A glutamate sits on a strand of our target, a ModE family transcriptional regulator from Campylobacter sputorum, in a patch otherwise dotted with lysines. Facing it is a nanobody, numbered sequentially along its chain. Nobody has measured binding here: every structure and outcome is a computer prediction.

The target: MNELDAKIVECQNSDSLHRFILETIVGKIAFVTLEVKDLDISKIGFKESVVGIAKSGEFSFSNQIKIEISAIKKGEILSLVSGVKNGFTINSMITTSSLTRLGLEVGQEAIFLIKATDIFII

The starting nanobody: QVQLVESGGGLVQPGGSLRLSCVASGFLSKNDYVNWFRQAPGKEREFVAGVAGQTKMEYYADSVKGRFTVSRDDAKNTVYLQMNSLKPEDTGVYYCKRENSETDPLLWGQGTQVTVSS

Backbone model:
């Protein structure tokens, strides 16, 4: 699980739908939720399994974090890819076939992708 | 093109303190992060500390937590690194670097030398 400190810098709502922009150690993060009316956000999380990886392109993911791959733990079916930005590590769990197809290697710059709806408050 | 100039380095005994300055020309964007890095002889540059532009959120490498404090004065276009309880392993050239989502500068300044030695 990825967990990081966050501070609200923008908030937009329509009825019960809230969109936050959060300032974090890895940059600004968009977070969208239906259920939060309390604006006291200090820490957020997202699962390793919801973090996508791309090398380039245009995506609907609101959160596109440019990051350097720092470690790869290769399994038979699943692989853990770690990226570091500003001294902070984000982990991504992808299939090993995807790791191979993308040719991901330590030291490469990549884009970690996280949907605004896949983020939760801790 | 934004230029960053580091200053305030010097020779200090273990346990001593130094305050580094990073002066930026023309930047006051709330999207800018300013990070401190250091490089010891024969080693790669490593992240030390940084500060976000809008909330002034501070973040630190584990090796300096509790000893170093980063701060930001946007009115003076300056970021500071207060280094306390200095150790010989803190010796190196210290650099500051601006980072935001709109630009990707790859240039490093000349840095400021910090030497911790008895």
């Amino acid at each position: 699980m990825n967990e990081l400190d966050a501070k609200i810098v923008e908030c937009q709502n329509s009825d019960s739908l809230h969109r936050f922009i959060l300032e974090t150690i890895v940059g600004k993060i968009a977070f969208v939720t239906l259920e939060v009316k309390d604006l006291d956000i200090s820490k957020i999380g997202f699962k390793e399994s919801v973090v996508g990886i791309a090398k380039s392109g245009e995506f609907s993911f609101s959160n596109q974090i440019k990051i350097e791959i720092s470690a790869i733990k290769k399994g038979e079916i699943l692989s853990l890819v770690s990226g570091v930005k500003n001294g902070f590590t984000i982990n991504s769990m992808i299939t090993t076939s995807s790791l191979t197809r993308l040719g991901l290697e330590v030291g490469q710059e990549a884009i970690f992708l996280i949907k605004a709806t896949d983020i939760f408050i801790i | 093109q934004v230029q960053l100039v580091e200053s305030g380095g010097g020779l200090v005994q273990p346990g001593g303190s130094l305050r580094l300055s990073c002066v930026a020309s023309g930047f006051l964007s709330k999207n800018d992060y300013v990070n401190w890095f250091r490089q010891a002889p024969g080693k790669e540059r490593e992240f030390v500390a940084g500060v976000a532009g809008q909330t002034k959120m501070e973040y630190y490498a584990d090796s300096v937590k509790g000893r170093f404090t980063v701060s930001r004065d946007d009115a003076k276009n300056t970021v500071y690194l207060q280094m306390n309880s200095l150790k010989p392993e803190d010796t190196g050239v210290y650099y500051c670097k601006r980072e935001n989502s709109e630009t990707d500068p790859l240039l490093w300044g000349q840095g400021t030398q910090v030497t911790v030695s008895s």

That glutamate, the target's Glu23, meets the binder's CDR2 loop, while CDR1 and CDR3 reach toward the lysines. Each design makes substitutions in the parent, the best binder so far.

Q: N35D changes CDR1's Asn35, hydrogen-bonded to target Asn86, and G53L changes CDR2's Gly53, which grazes target Glu23. Tighter or looser?

A: Far looser, the prediction says. No reliable pose emerges, so we cannot read the new contacts or divide the blame.

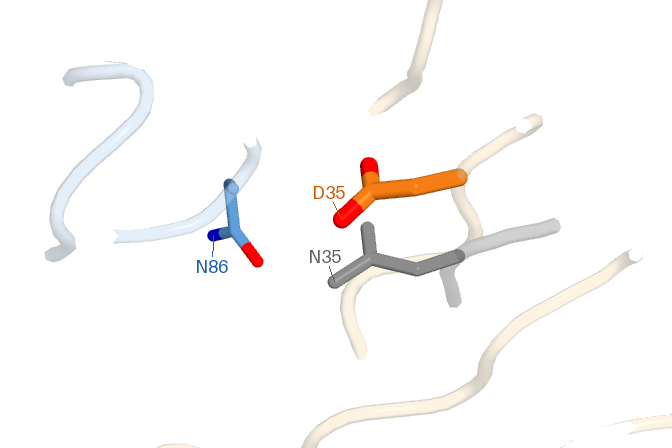
N35D beside Asn86, with the old side chain gray, the new one orange and target residues blue. These views use one predicted model apiece and draw its polar contacts as dashes; some don't hold up in repeat predictions, and the text doesn't count them.

Q: In which direction does G53R alone, at that same glycine, push binding?

A: Sharply downward in the model, again without a dependable pose. Even a charge complementary to Glu23 fails, so the loop may need glycine's small size or flexibility.

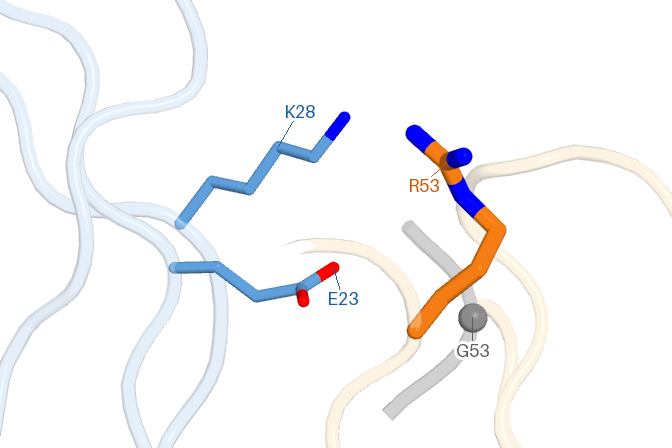
G53R laid onto the parent's pose, near target Glu23 and Lys28.

Q: CDR1's Tyr33 hydrogen-bonds to the backbone of target Thr24 and rests on Gly27. Would Y33Q outcompete the parent?

A: Plausibly yes: it is predicted to bind better and becomes the parent. Gln33 bonds to the target's Ile25 backbone, which may suit a neutral amide. Binder Glu99 gains a hydrogen bond to target Asn86, while binder Asp104 loses its salt bridge to Lys66.

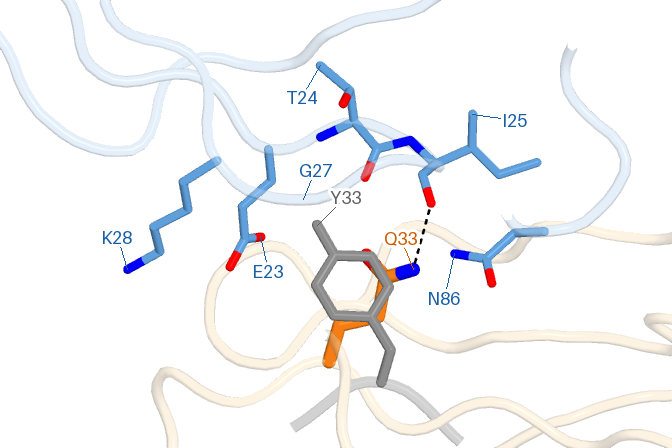
Y33Q beside target Thr24, Ile25 and Gly27.

Q: CDR2's Gln54 lies against target Val9 and hydrogen-bonds to Lys28 and, through its backbone, Glu23. Does Q54E tighten or loosen binding?

A: Predicted binding loosens. Glu54 forms a salt bridge with Lys28 but sits close to Glu23, and that repulsion probably outweighs the gain.

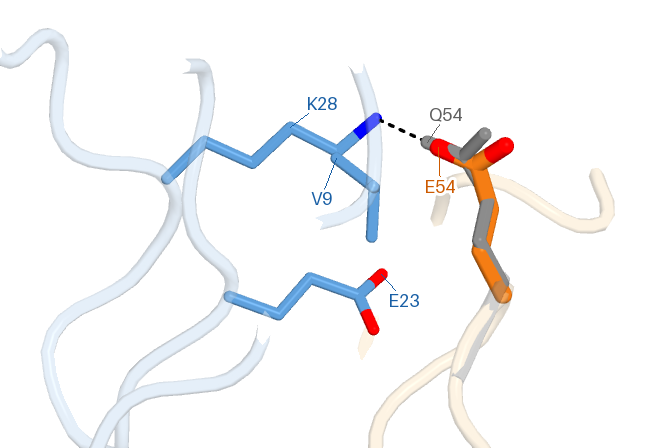
Q54E among target Val9, Glu23 and Lys28.

Q: In CDR1, Lys30 has no lasting contact and Asn31 only brushes target Glu23 and Lys28. Which way do K30R and N31D move binding?

A: Nowhere much, by prediction, so the parent stays. Arg30 skims Glu23 and Asp31 forms a salt bridge with Lys28, perhaps earning only enough to pay for displacing water.

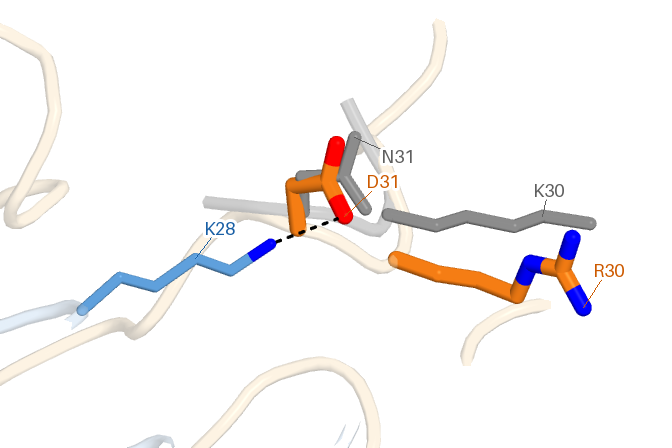
N31D and K30R, with target Lys28.

Q: Q33Y swaps the glutamine bonded to target Ile25's backbone for tyrosine again, and P105E changes a CDR3 proline with no steady contact. Would this pair beat the parent?

A: Yes, in the model, and both carry forward. Tyr33 bonds to the target backbone at Thr24 and Gly27 and packs against Ile25 and Gly27. Only P105E separates this design from the start, which points to Glu105 as helpful, but it makes no steady contact to explain why.

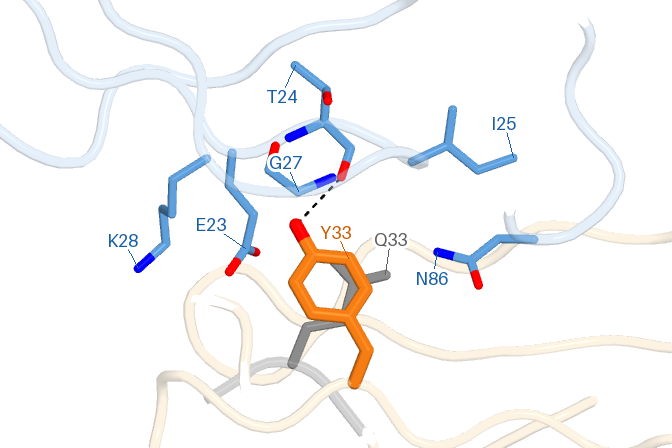
Q33Y beside target Thr24, Ile25 and Gly27.

Q: G53D replaces the glycine next to target Glu23, and M57L the CDR2 methionine covering target Asp5, Ala6, Lys7 and Thr24. Tighter or looser?

A: Much looser, as computed. Asp53 finds no lasting partner, and Leu57 reaches only Ala6 and Lys7. Either could hurt, though losing glycine fits the earlier failures.

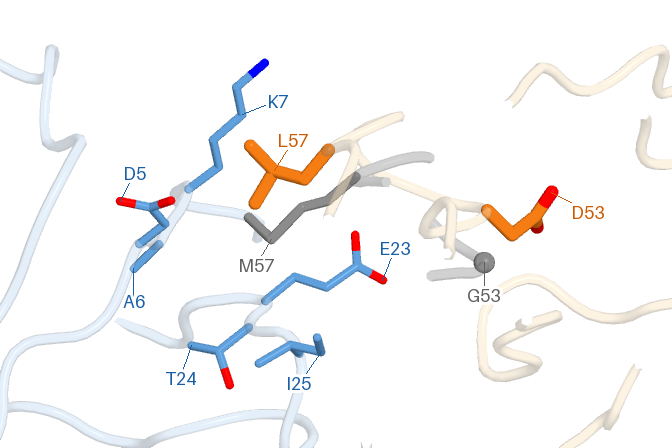
M57L and G53D, with target Asp5, Ala6, Lys7, Glu23 and Thr24.

Q: In CDR2, Ala52 rests on target Glu23, and Tyr59 on Ile25 and Asn86. Where do A52V and Y59P send binding?

A: Steeply down in the prediction, with no trustworthy pose. Proline may distort the binder's backbone as well as removing the aromatic ring, but valine could contribute too.

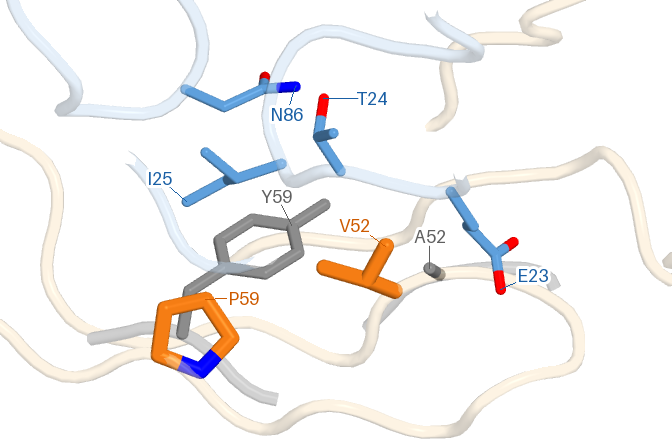
Y59P and A52V, with target Glu23, Ile25 and Asn86.

Q: Binder Asn31 now hydrogen-bonds to target Lys28, and Ala52 still touches Glu23. Would N31S with A52L outcompete the parent?

A: No, it is expected to lose. Ser31 hardly reaches Lys28, while Leu52 presses on Glu23 and Thr24. The missing bond or a greasy group crowding a carboxylate could be responsible.

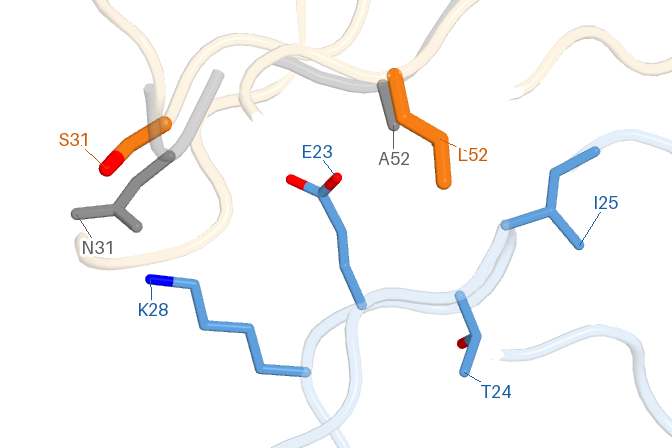
A52L and N31S, with target Glu23, Thr24 and Lys28.

Q: V34M changes a CDR1 valine without steady target contact, and A52T changes the alanine against Glu23. Is the grip tighter or looser?

A: Tighter, by prediction, making this the new parent. Thr52 keeps the packing and adds a hydrogen bond to Glu23, while Met34 stays off the target. A hydroxyl suits a carboxylate, though neither substitution is tested alone.

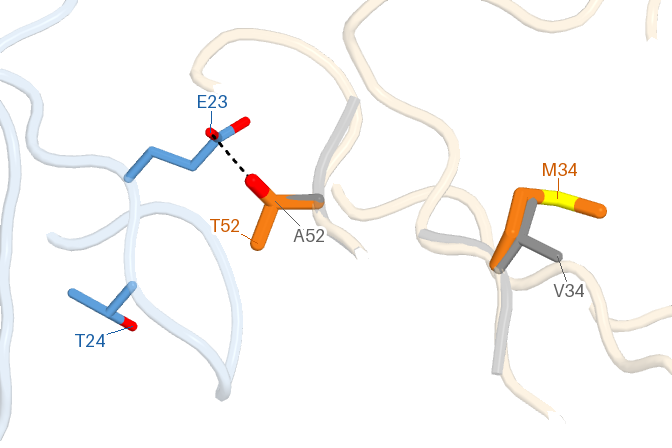
A52T and V34M, with target Glu23 and Thr24.

Q: CDR2's Thr55 packs against target Lys7 and Glu23, bonding to the latter through both side chain and backbone. CDR3's Ser101 grazes Gly27 and Lys28. Which way do T55L and S101R push?

A: Strongly downward in the model. Leu55 adds contact with Val9 but loses the side-chain bond to Glu23, and Arg101 settles on Gly27. The lost hydroxyl or the extra positive charge near Lys28 may be the cost.

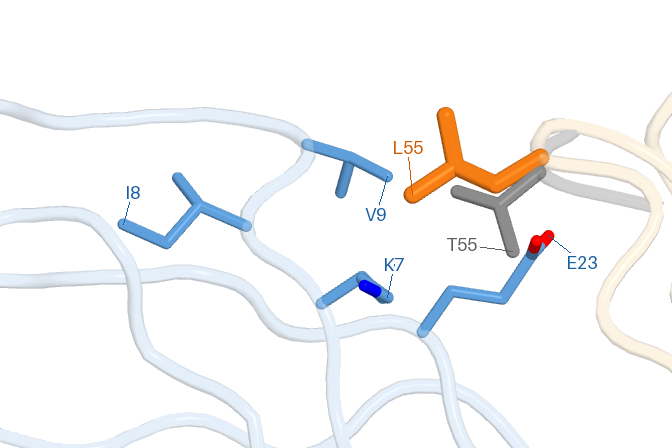
T55L among target Lys7, Val9 and Glu23.

Q: Binder Tyr33 lines the target's Thr24 to Gly27 stretch, and Met57 covers Asp5, Ala6, Lys7 and Ile25. Would Y33R with M57Y displace the parent?

A: No, it is predicted to lose badly. Arg33 gains a salt bridge with Glu23 but gives up Ile25 and the bond to Gly27, while Tyr57 shifts onto Lys7, Glu23 and Thr24. The new charge pair apparently cannot offset the altered fit.

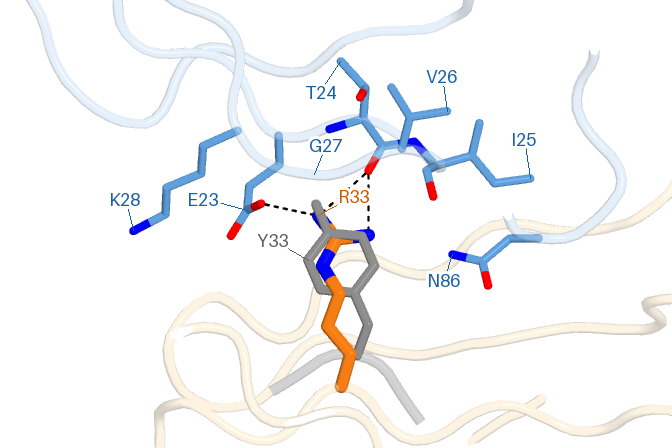
Y33R beside target Glu23, Thr24 and Gly27.

Q: Y33K replaces that same tyrosine, and Y59S the one lying on target Ile25 and Asn86. Tighter or looser?

A: Far looser, the model says. Both new side chains touch only Ile25, and binder Asn35 loses its bond to Asn86. Removing both rings probably leaves too little packing.

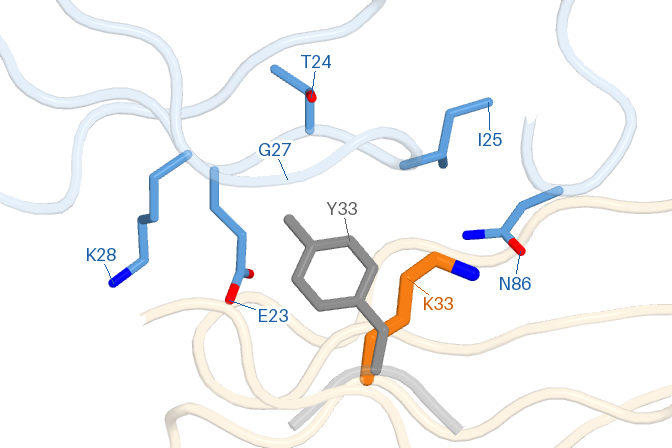
Y33K beside target Thr24, Ile25 and Gly27.

Q: N31D changes the asparagine bonded to target Lys28, and D104S removes CDR3's salt bridge to target Lys66. Where does binding go?

A: Predicted binding stays put, as does the parent. Asp31 and binder Glu102 both pair with Lys28, while Ser104 loses touch with the target. The changes may cancel, or each may matter little.

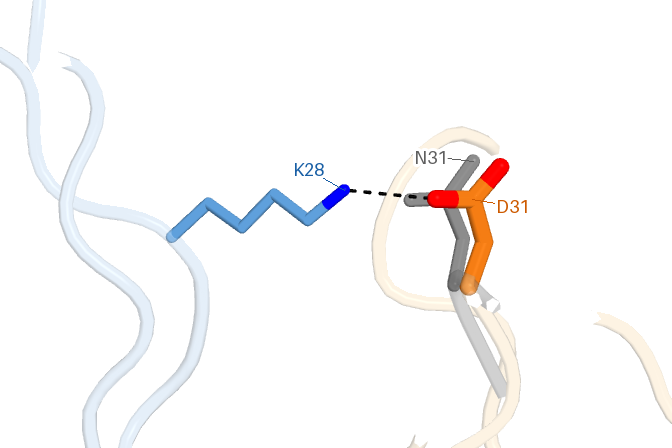
N31D beside target Lys28.

Q: Y33F removes the hydroxyl bonding to the target backbone, and Y59H changes the ring on target Ile25 and Asn86. Would this design outcompete the parent?

A: Plausibly not; they are modelled as evenly matched. Phe33 packs against Glu23, Ile25 and Gly27, and His59 keeps Ile25 while bonding to Asn86's backbone. The rings seem to matter more than their hydroxyls.

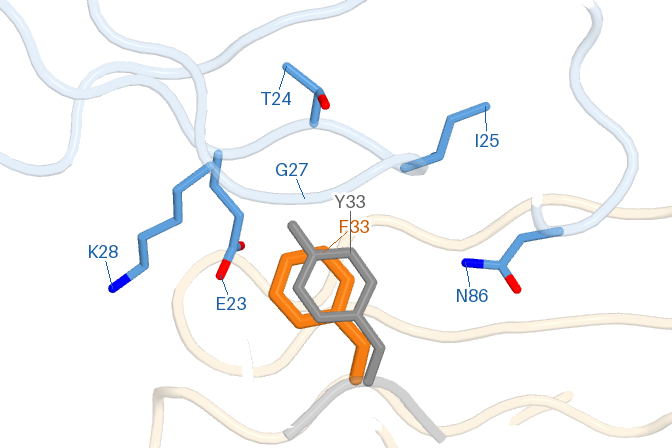
Y33F beside target Glu23, Ile25 and Gly27.

Q: T52S trims the threonine bonded to target Glu23, and D104S again replaces the partner of target Lys66. Tighter or looser?

A: Neither; predicted binding is about level. Ser52 keeps the hydrogen bond, and Ser104 touches Lys66 without a salt bridge. The threonine's methyl and the aspartate's charge both look dispensable.

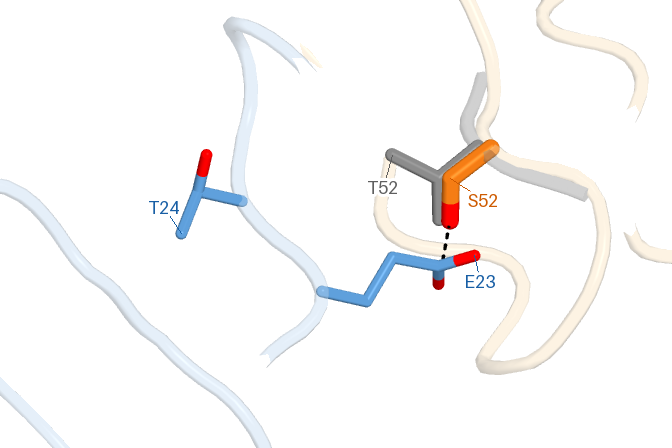
T52S beside target Glu23 and Thr24.

The best design overall carries V34M, A52T and P105E. It is predicted to bind far better than the start, with a confidently modelled interface.

Its sequence: QVQLVESGGGLVQPGGSLRLSCVASGFLSKNDYMNWFRQAPGKEREFVAGVTGQTKMEYYADSVKGRFTVSRDDAKNTVYLQMNSLKPEDTGVYYCKRENSETDELLWGQGTQVTVSS

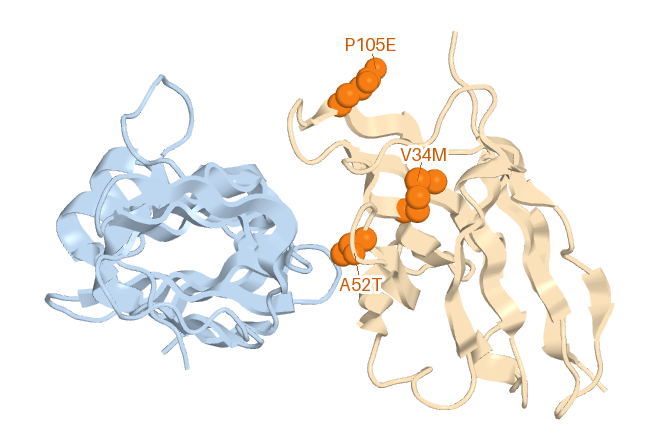
The final complex, target pale blue and binder pale orange, with side chains that differ from the start as orange spheres.

So what does this target want? The predictions favor small or neutral polar partners around its Glu23: threonine or serine at binder position 52, glycine at 53, glutamine at 54 and threonine at 55. They favor keeping flexible Met57 over the target's Asp5 to Lys7, and rings at 33 and 59 along its Ile25 loop, although glutamine also serves at 33. Binder Asn35 and framework Phe47 meet target Asn86, and binder Glu99 pairs with Lys85. Glu105 seems worth keeping despite its lack of contact.

The predictions argue against replacing Gly53 or putting an acid at 54. Less certainly, since these come in pairs, they disfavor larger hydrophobic residues at 52 and 55, positive charge at 33, and proline or serine at 59. Salt bridges alone are a poor guide: no design that adds one to the target's Glu23 or Lys28 is predicted to beat its parent.